Biochemist: The site on YbaB, a DNA-binding protein from Pseudonocardiaceae, mixes greasy leucines and tryptophans with charged side chains. How does a binder cover the former while satisfying the latter? The starting design is an 87-residue minibinder.

Target: MAHPFPVIGAGPDLREWRRMLLALRELSDTVTAAADSADGLITATVSARGELLDLWLDQRIYRRSDSARLAADITGTVREAACQARARVAAELDEMLRRTW

Starting binder: VWEWIQRILEGIVEAMENGPEKAEDVMRKERSMVEEFASKSPSSEEGRQALRILARLLRKLIKSKTVSEEVKEIARELLEIVEEALA

Predicted structure:
């Protein structure tokens, strides 16, 4: 429902800025991204807020005997997914600004 | 990155909702956030993209008919900081 406007005499500028703020909040709440490790055995999915949402490990990952290397590969995959999620929010913002501003 | 832009947008909306003196105070607080972000962000592509988005927001604010010239002057100062960081 559209807000009754203007309640206090606010002009179209304020409504437009409020709409942009709400859209950014929606993007931050909904955007996710996934990344694969180089060997394809690890997939991480991360939210735009940095939350790890899912971690998939291929059955072949259990052949490894080097737990420090495995942890490093998982960490790197998660960081890549986080980077991609943030990039998607920024790209969506840029698109919205280009279309409306 | 986007949390930072969200905070700036929240400040701009607050500035537009208030009278000129309060709007000026809000925009001066925005200066601290912009200076901090600009000092930390230019070395990554993500940070540079966020600075470009902020520049577009600031240019829009400068063109507004509903904010005071004092707020626009602060916005121009912030835009200079952002553009220097992008250079």

Structural biologist: Its first and third helices lie against the target's helices. Each trial edits the working design, the best binder so far. All structures and outcomes here are computed, not measured.

Biochemist: Should I expect p.Ile5Met + p.Ile12His + p.Glu46Met to change binding?

Structural biologist: Yes, for the worse, by prediction. In helix 1, Met5 and His12 still touch target Leu24 and Trp17, respectively. In helix 3, Met46 touches target Arg86 but loses glutamate's salt bridge. That loss may matter, though the edits aren't separated.

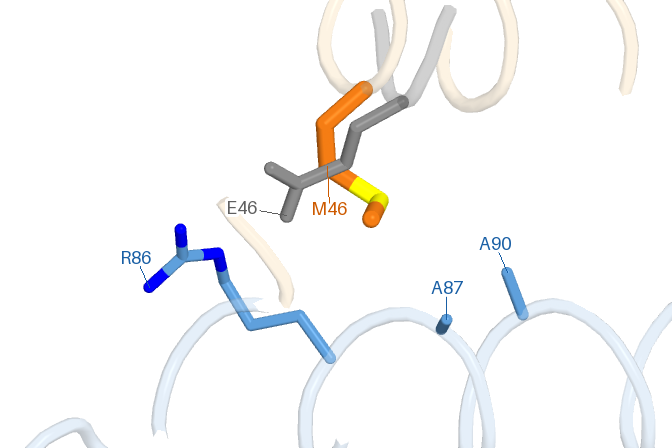
The p.Glu46Met edit, old side chain gray and new orange, with target Arg86, Ala87 and Ala90 in blue. The close-ups each come from a single predicted structure, whose polar contacts are dashed; the description keeps to bonds found in a majority of the models.

Biochemist: Does p.Met16Lys + p.Ile53Glu bind more tightly or more loosely?

Structural biologist: Far more loosely, the prediction says, with no reliable placement. Binder Met16 normally covers target Asp13, Leu14 and Trp17, while binder Ile53 meets target Leu93 and Leu97. Burying charges against those largely greasy patches is probably costly.

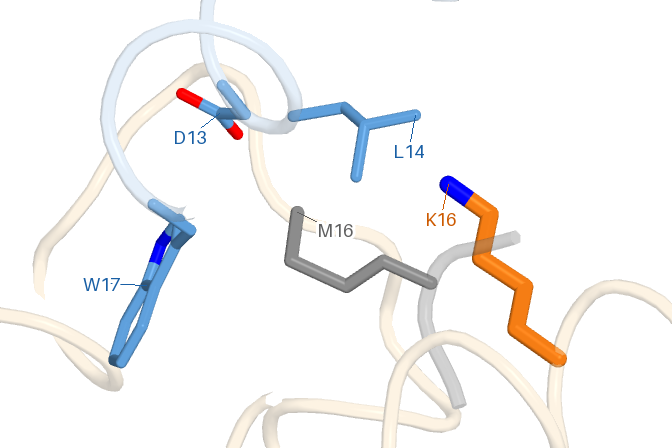
The p.Met16Lys edit, laid onto the earlier pose, with target Asp13, Leu14 and Trp17.

Biochemist: How would you describe the impact of p.Ile5Val + p.Lys60Leu?

Structural biologist: Negative, as modelled. Binder Val5 still reaches target Leu24. In helix 3, Leu60 keeps target Trp101 but gives up lysine's contact with Trp17 and salt bridge to Glu16. Binder Leu9 and Ile12 lose packing too, so the damage may be distributed.

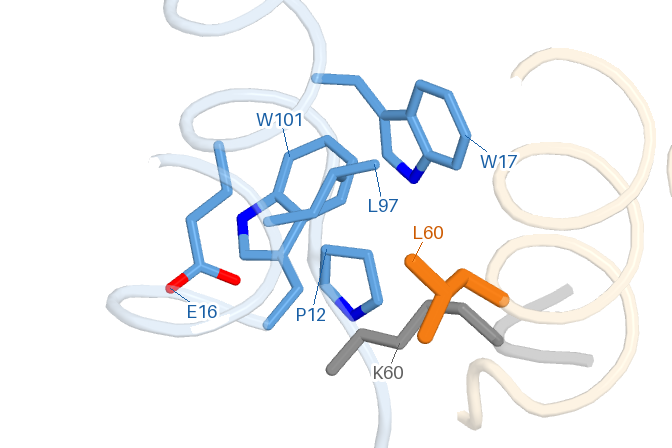
The p.Lys60Leu edit with target Glu16, Trp17 and Trp101.

Biochemist: Does p.Glu46Lys leave binding intact?

Structural biologist: No, predicted binding is far worse, and no convincing complex forms. The binder's glutamate pairs with target Arg86, so lysine presumably turns attraction into repulsion.

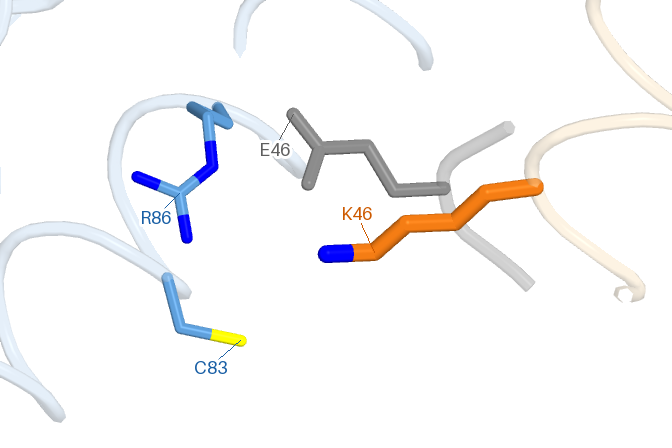
The p.Glu46Lys edit with target Cys83 and Arg86.

Biochemist: Is binding tighter or looser with p.Ile12Ser + p.Leu57Thr?

Structural biologist: Much looser, by prediction, and the pose is uncertain. Binder Ile12 and Leu57 approach target Trp17 from different helices, with Leu57 also touching target Trp101. Small polar replacements probably leave those rings poorly covered.

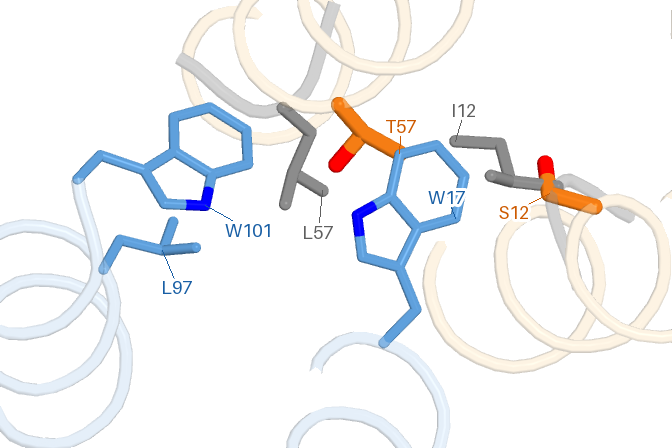
The p.Ile12Ser + p.Leu57Thr edits with target Trp17, Leu97 and Trp101.

Biochemist: What is the impact of p.Gln49Asn + p.Lys60Leu + p.Lys65Ala?

Structural biologist: Strongly negative, as computed, without a dependable pose. Binder Gln49 only grazes target Ala90 and Asp94, as the binder's loop residue Lys65 does target Asp13. Losing Lys60 again is suspect, but the contacts don't explain why this combination fares so badly.

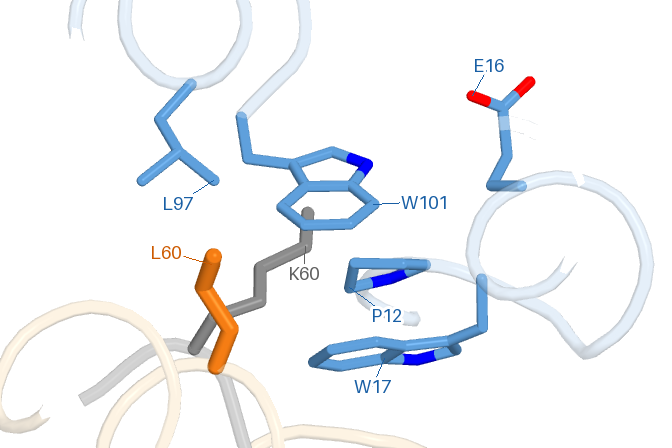
The p.Lys60Leu edit with target Glu16, Trp17, Leu97 and Trp101.

Biochemist: Should p.Leu9Phe + p.Glu10Tyr + p.Ile12Val change binding?

Structural biologist: Yes, much for the worse in the prediction, which can't place the binder. In helix 1, Leu9 fits against target Trp17, Met20 and Leu21, and binder Glu10 pairs with target Arg25. The new rings may crowd this face, while tyrosine removes a charge and valine offers Trp17 less surface.

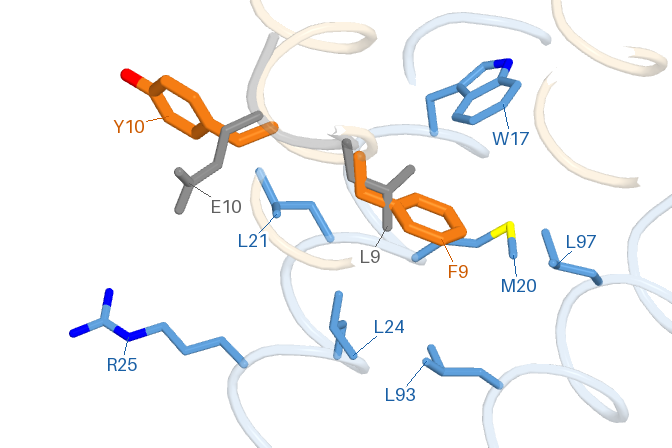
The p.Leu9Phe + p.Glu10Tyr edits with target Trp17, Met20, Leu21 and Arg25.

Biochemist: Does p.Met16Ile + p.Leu61His tighten or loosen binding?

Structural biologist: It is predicted to loosen it greatly, leaving the arrangement unresolved. Both original side chains touch target Trp17. Branched isoleucine may fit less well than flexible methionine, and histidine brings polarity to a greasy contact.

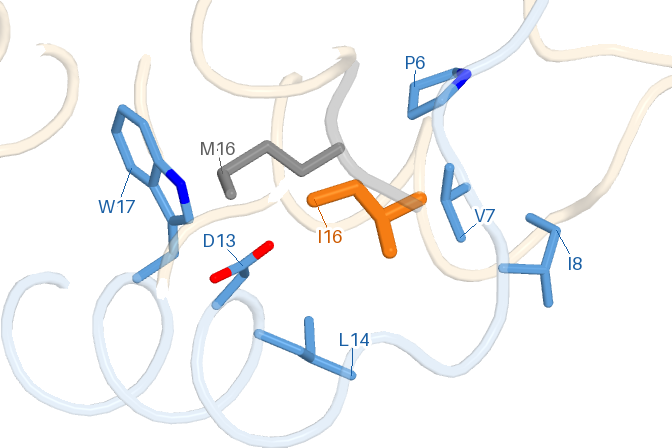
The p.Met16Ile edit with target Asp13, Leu14 and Trp17.

Biochemist: What effect does p.Glu46Asp have?

Structural biologist: A positive one, by prediction, so it enters the working design. Aspartate keeps both the packing and the salt bridge with target Arg86. The contacts don't explain the gain, though a shorter acid may sacrifice less freedom on pairing.

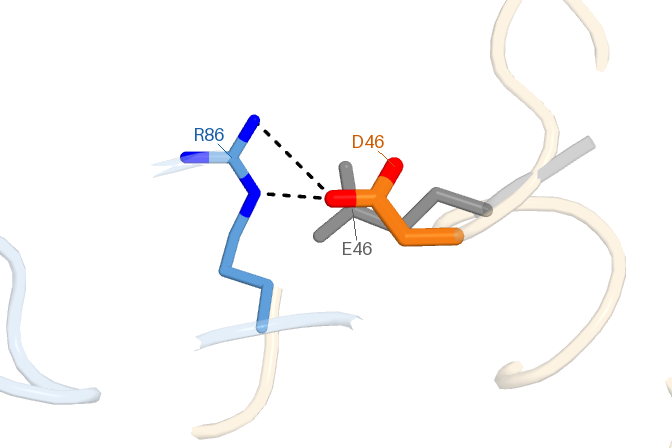
The p.Glu46Asp edit with target Arg86.

Biochemist: Will p.Gln6Tyr + p.Leu57Val leave binding intact?

Structural biologist: No, modelled binding is far worse, with no trustworthy pose. Binder Gln6 lies against target Leu24 and Arg25, where tyrosine may be too bulky. Valine may fall short of the target tryptophans that Leu57 reaches.

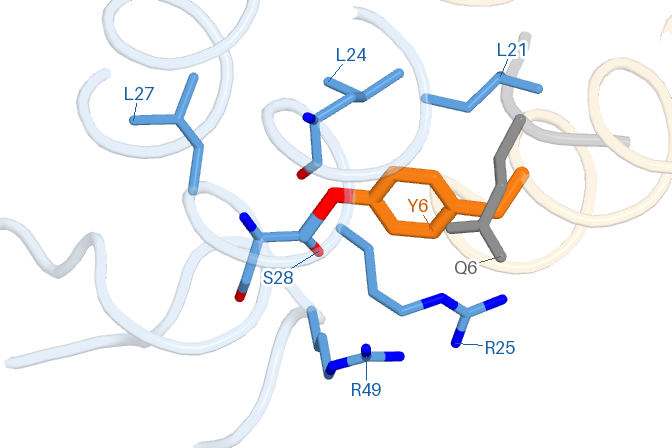
The p.Gln6Tyr edit with target Leu24, Arg25 and Arg49.

Biochemist: Is p.Glu10Asp + p.Ile53Gly tighter or looser than the working design?

Structural biologist: Far looser, as predicted, with no clear docking. Shortening the binder's acid may strain its bridge to target Arg25. Glycine removes the side chain covering target Leu93 and Leu97 and could also destabilize helix 3.

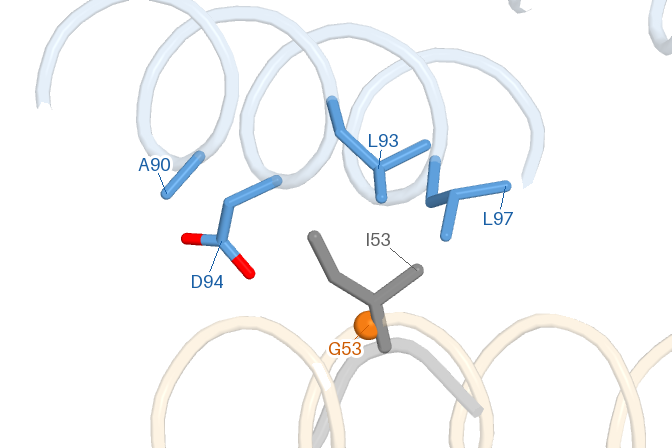
The p.Ile53Gly edit with target Ala90, Leu93, Asp94 and Leu97.

Biochemist: How would you rate p.Arg56Lys + p.Ser64Gln?

Structural biologist: Positive, as computed, and both edits carry forward. In helix 3, Lys56 preserves arginine's salt bridge to target Asp94 and contact with Leu97. In the binder's loop, Gln64 trades serine's hydrogen bond to target Asp13 for one to Trp17, and rests against both. Its longer reach may help, but neither edit appears alone.

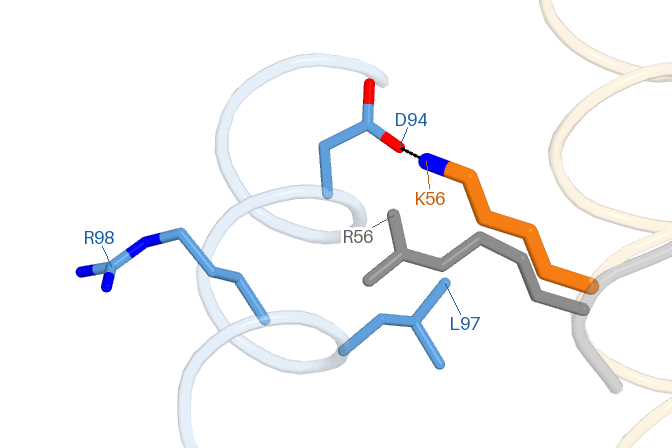
The p.Arg56Lys edit with target Asp94, Leu97 and Arg98.

Biochemist: Should I expect a change from p.Glu17Gln + p.Met27Lys + p.Ile53Leu?

Structural biologist: Yes, a large predicted loss, with no settled pose. Neutralizing binder Glu17 removes its salt bridge to target Arg18, and leucine reshapes the surface facing target Leu93, Asp94 and Leu97. Met27, in binder helix 2, has no lasting target contact, so any effect there is probably indirect.

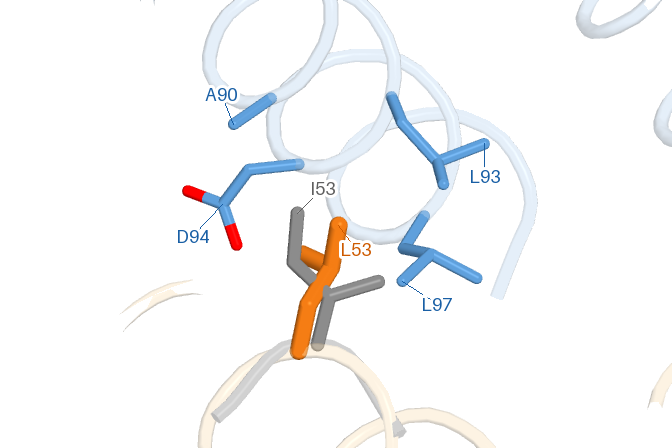
The p.Ile53Leu edit with target Leu93, Asp94 and Leu97.

Biochemist: Does p.Leu57Ile bind more tightly or more loosely?

Structural biologist: Neither; predicted binding is about the same, and Leu57 stays. Isoleucine keeps target Trp17 and exchanges Trp101 for Leu97. Given the threonine and valine variants, sufficient hydrophobic bulk may matter more here than exact shape.

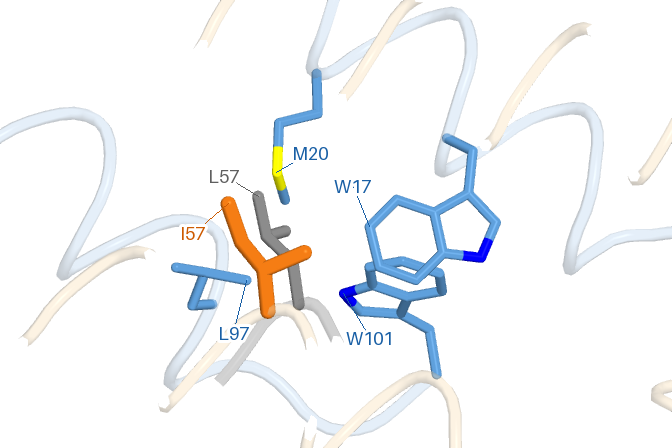
The p.Leu57Ile edit with target Trp17, Leu97 and Trp101.

Biochemist: What is the impact of p.Val1Met + p.Gln6Glu + p.Glu30Asn?

Structural biologist: Positive, by prediction, and all three join the working design. Binder Glu6 gives up glutamine's contact with target Leu24 but forms salt bridges to Arg25 and Arg49. Binder Met1 settles against target Arg86, which valine only brushes. Position 30, in helix 2, has no steady target contact either way. The new charge pairing is a plausible cause, though it isn't isolated.

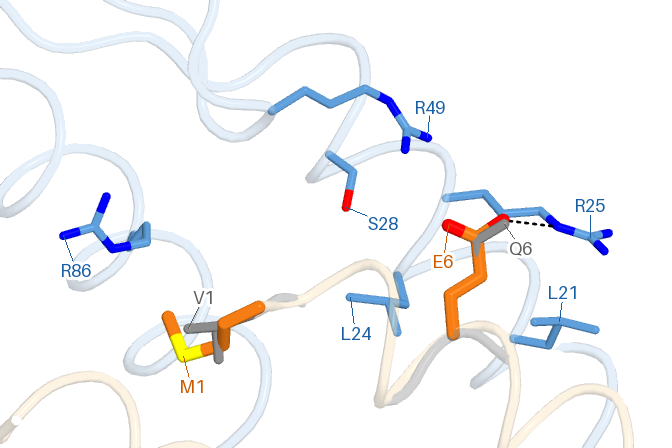
The p.Val1Met + p.Gln6Glu edits with target Arg25, Arg49 and Arg86.

Biochemist: Does p.Val13Ile + p.Gln49Arg change binding or leave it intact?

Structural biologist: It leaves predicted binding intact, and neither edit is kept. Binder Ile13 touches target Trp17, Arg18 and Leu21 as valine does, and binder Arg49 touches target Ala90 as glutamine does. Elsewhere, binder Glu3 gains a salt bridge to the target's own Arg49, while binder Glu17 loses packing against target Arg18.

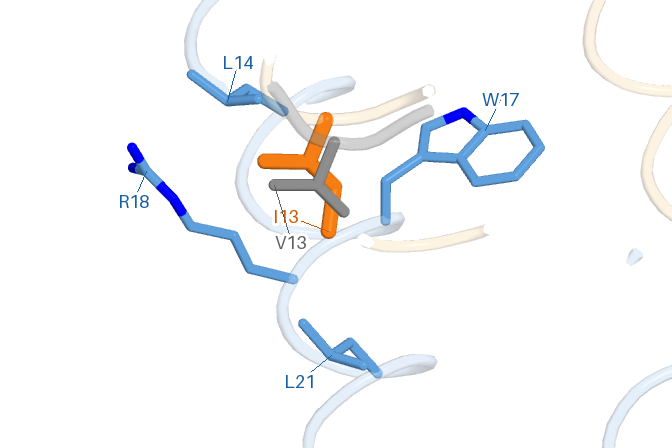
The p.Val13Ile edit with target Trp17, Arg18 and Leu21.

Biochemist: Is binding tighter or looser with p.Glu6Trp?

Structural biologist: Far looser, as modelled. Tryptophan lies against target Leu21, Leu24 and Arg25 but forfeits the bridges to Arg25 and Arg49, and binder Ile5, Leu9 and Val13 lose contacts. As in the tyrosine variant, a large ring seems a poor match for this basic patch.

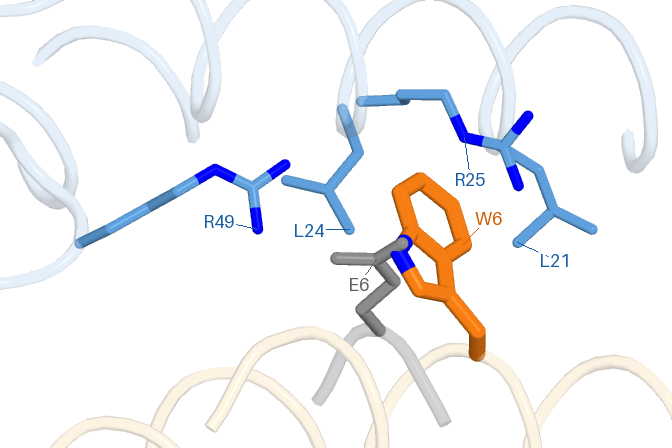
The p.Glu6Trp edit with target Leu21, Leu24, Arg25 and Arg49.

Biochemist: How would you describe the impact of p.Gln49Arg alone?

Structural biologist: Negligible, by prediction, so the binder keeps Gln49. Either side chain touches target Ala90, and the added charge finds no partner.

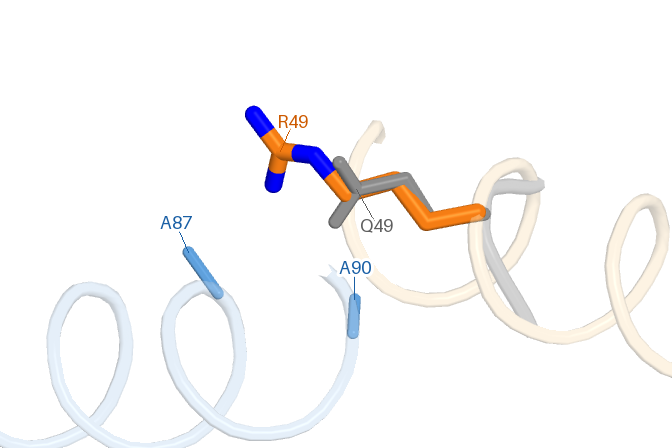
The p.Gln49Arg edit with target Ala87 and Ala90.

Biochemist: Should p.Trp4Ala + p.Ile53Leu + p.Leu61Met change binding?

Structural biologist: Yes, much for the worse, as computed. Binder Leu53 keeps target Leu93 but trades Ala90 and Asp94 for Leu97. Binder Met61 still meets target Trp17, and position 4 has no stable target contact before or after. Both variants carrying Leu53 fare badly, which suggests that shape matters there without proving it.

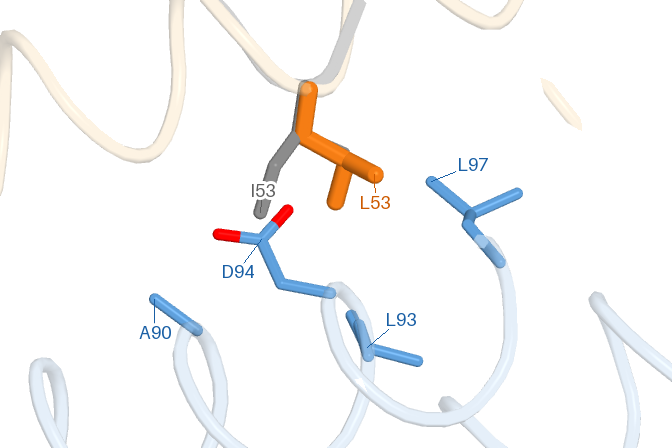
The p.Ile53Leu edit with target Ala90, Leu93, Asp94 and Leu97.

Biochemist: Which design comes out best?

Structural biologist: The one carrying p.Val1Met + p.Gln6Glu + p.Glu30Asn + p.Glu46Asp + p.Arg56Lys + p.Ser64Gln. It is predicted to bind far better than the start, with a confidently modelled interface.

Final binder: MWEWIERILEGIVEAMENGPEKAEDVMRKNRSMVEEFASKSPSSEDGRQALRILAKLLRKLIKQKTVSEEVKEIARELLEIVEEALA

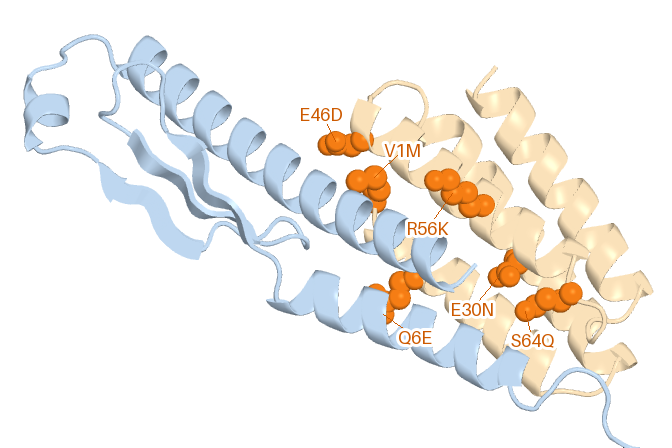
The final complex, target pale blue and binder pale orange, with side chains that differ from the start as orange spheres.

Biochemist: So what does this target want from a binder?

Structural biologist: The predictions favor a hydrophobic center bordered by matched charges. Binder Leu9, Ile12, Val13, Met16, Leu57 and Leu61 surround target Trp17, joined by the binder's long Lys60 and hydrogen-bonding Gln64. Binder Trp2 and Ile53 cover the target helix around Ala90 and Leu93.

At the border, they favor acids at binder positions 6, 10, 17 and 46 facing the target's arginines, with aspartate preferred at 46, and a positive side chain at 56 facing target Asp94. Isoleucine at 13 or 57 and arginine at 49 are tolerated.

The clearest things to avoid are lysine at 46 and tryptophan at 6, each predicted to be very damaging alone. Shrinking the central hydrophobic side chains, making them polar, or replacing binder Ile53 or Lys60 also looks unfavorable, though that evidence comes from combined edits.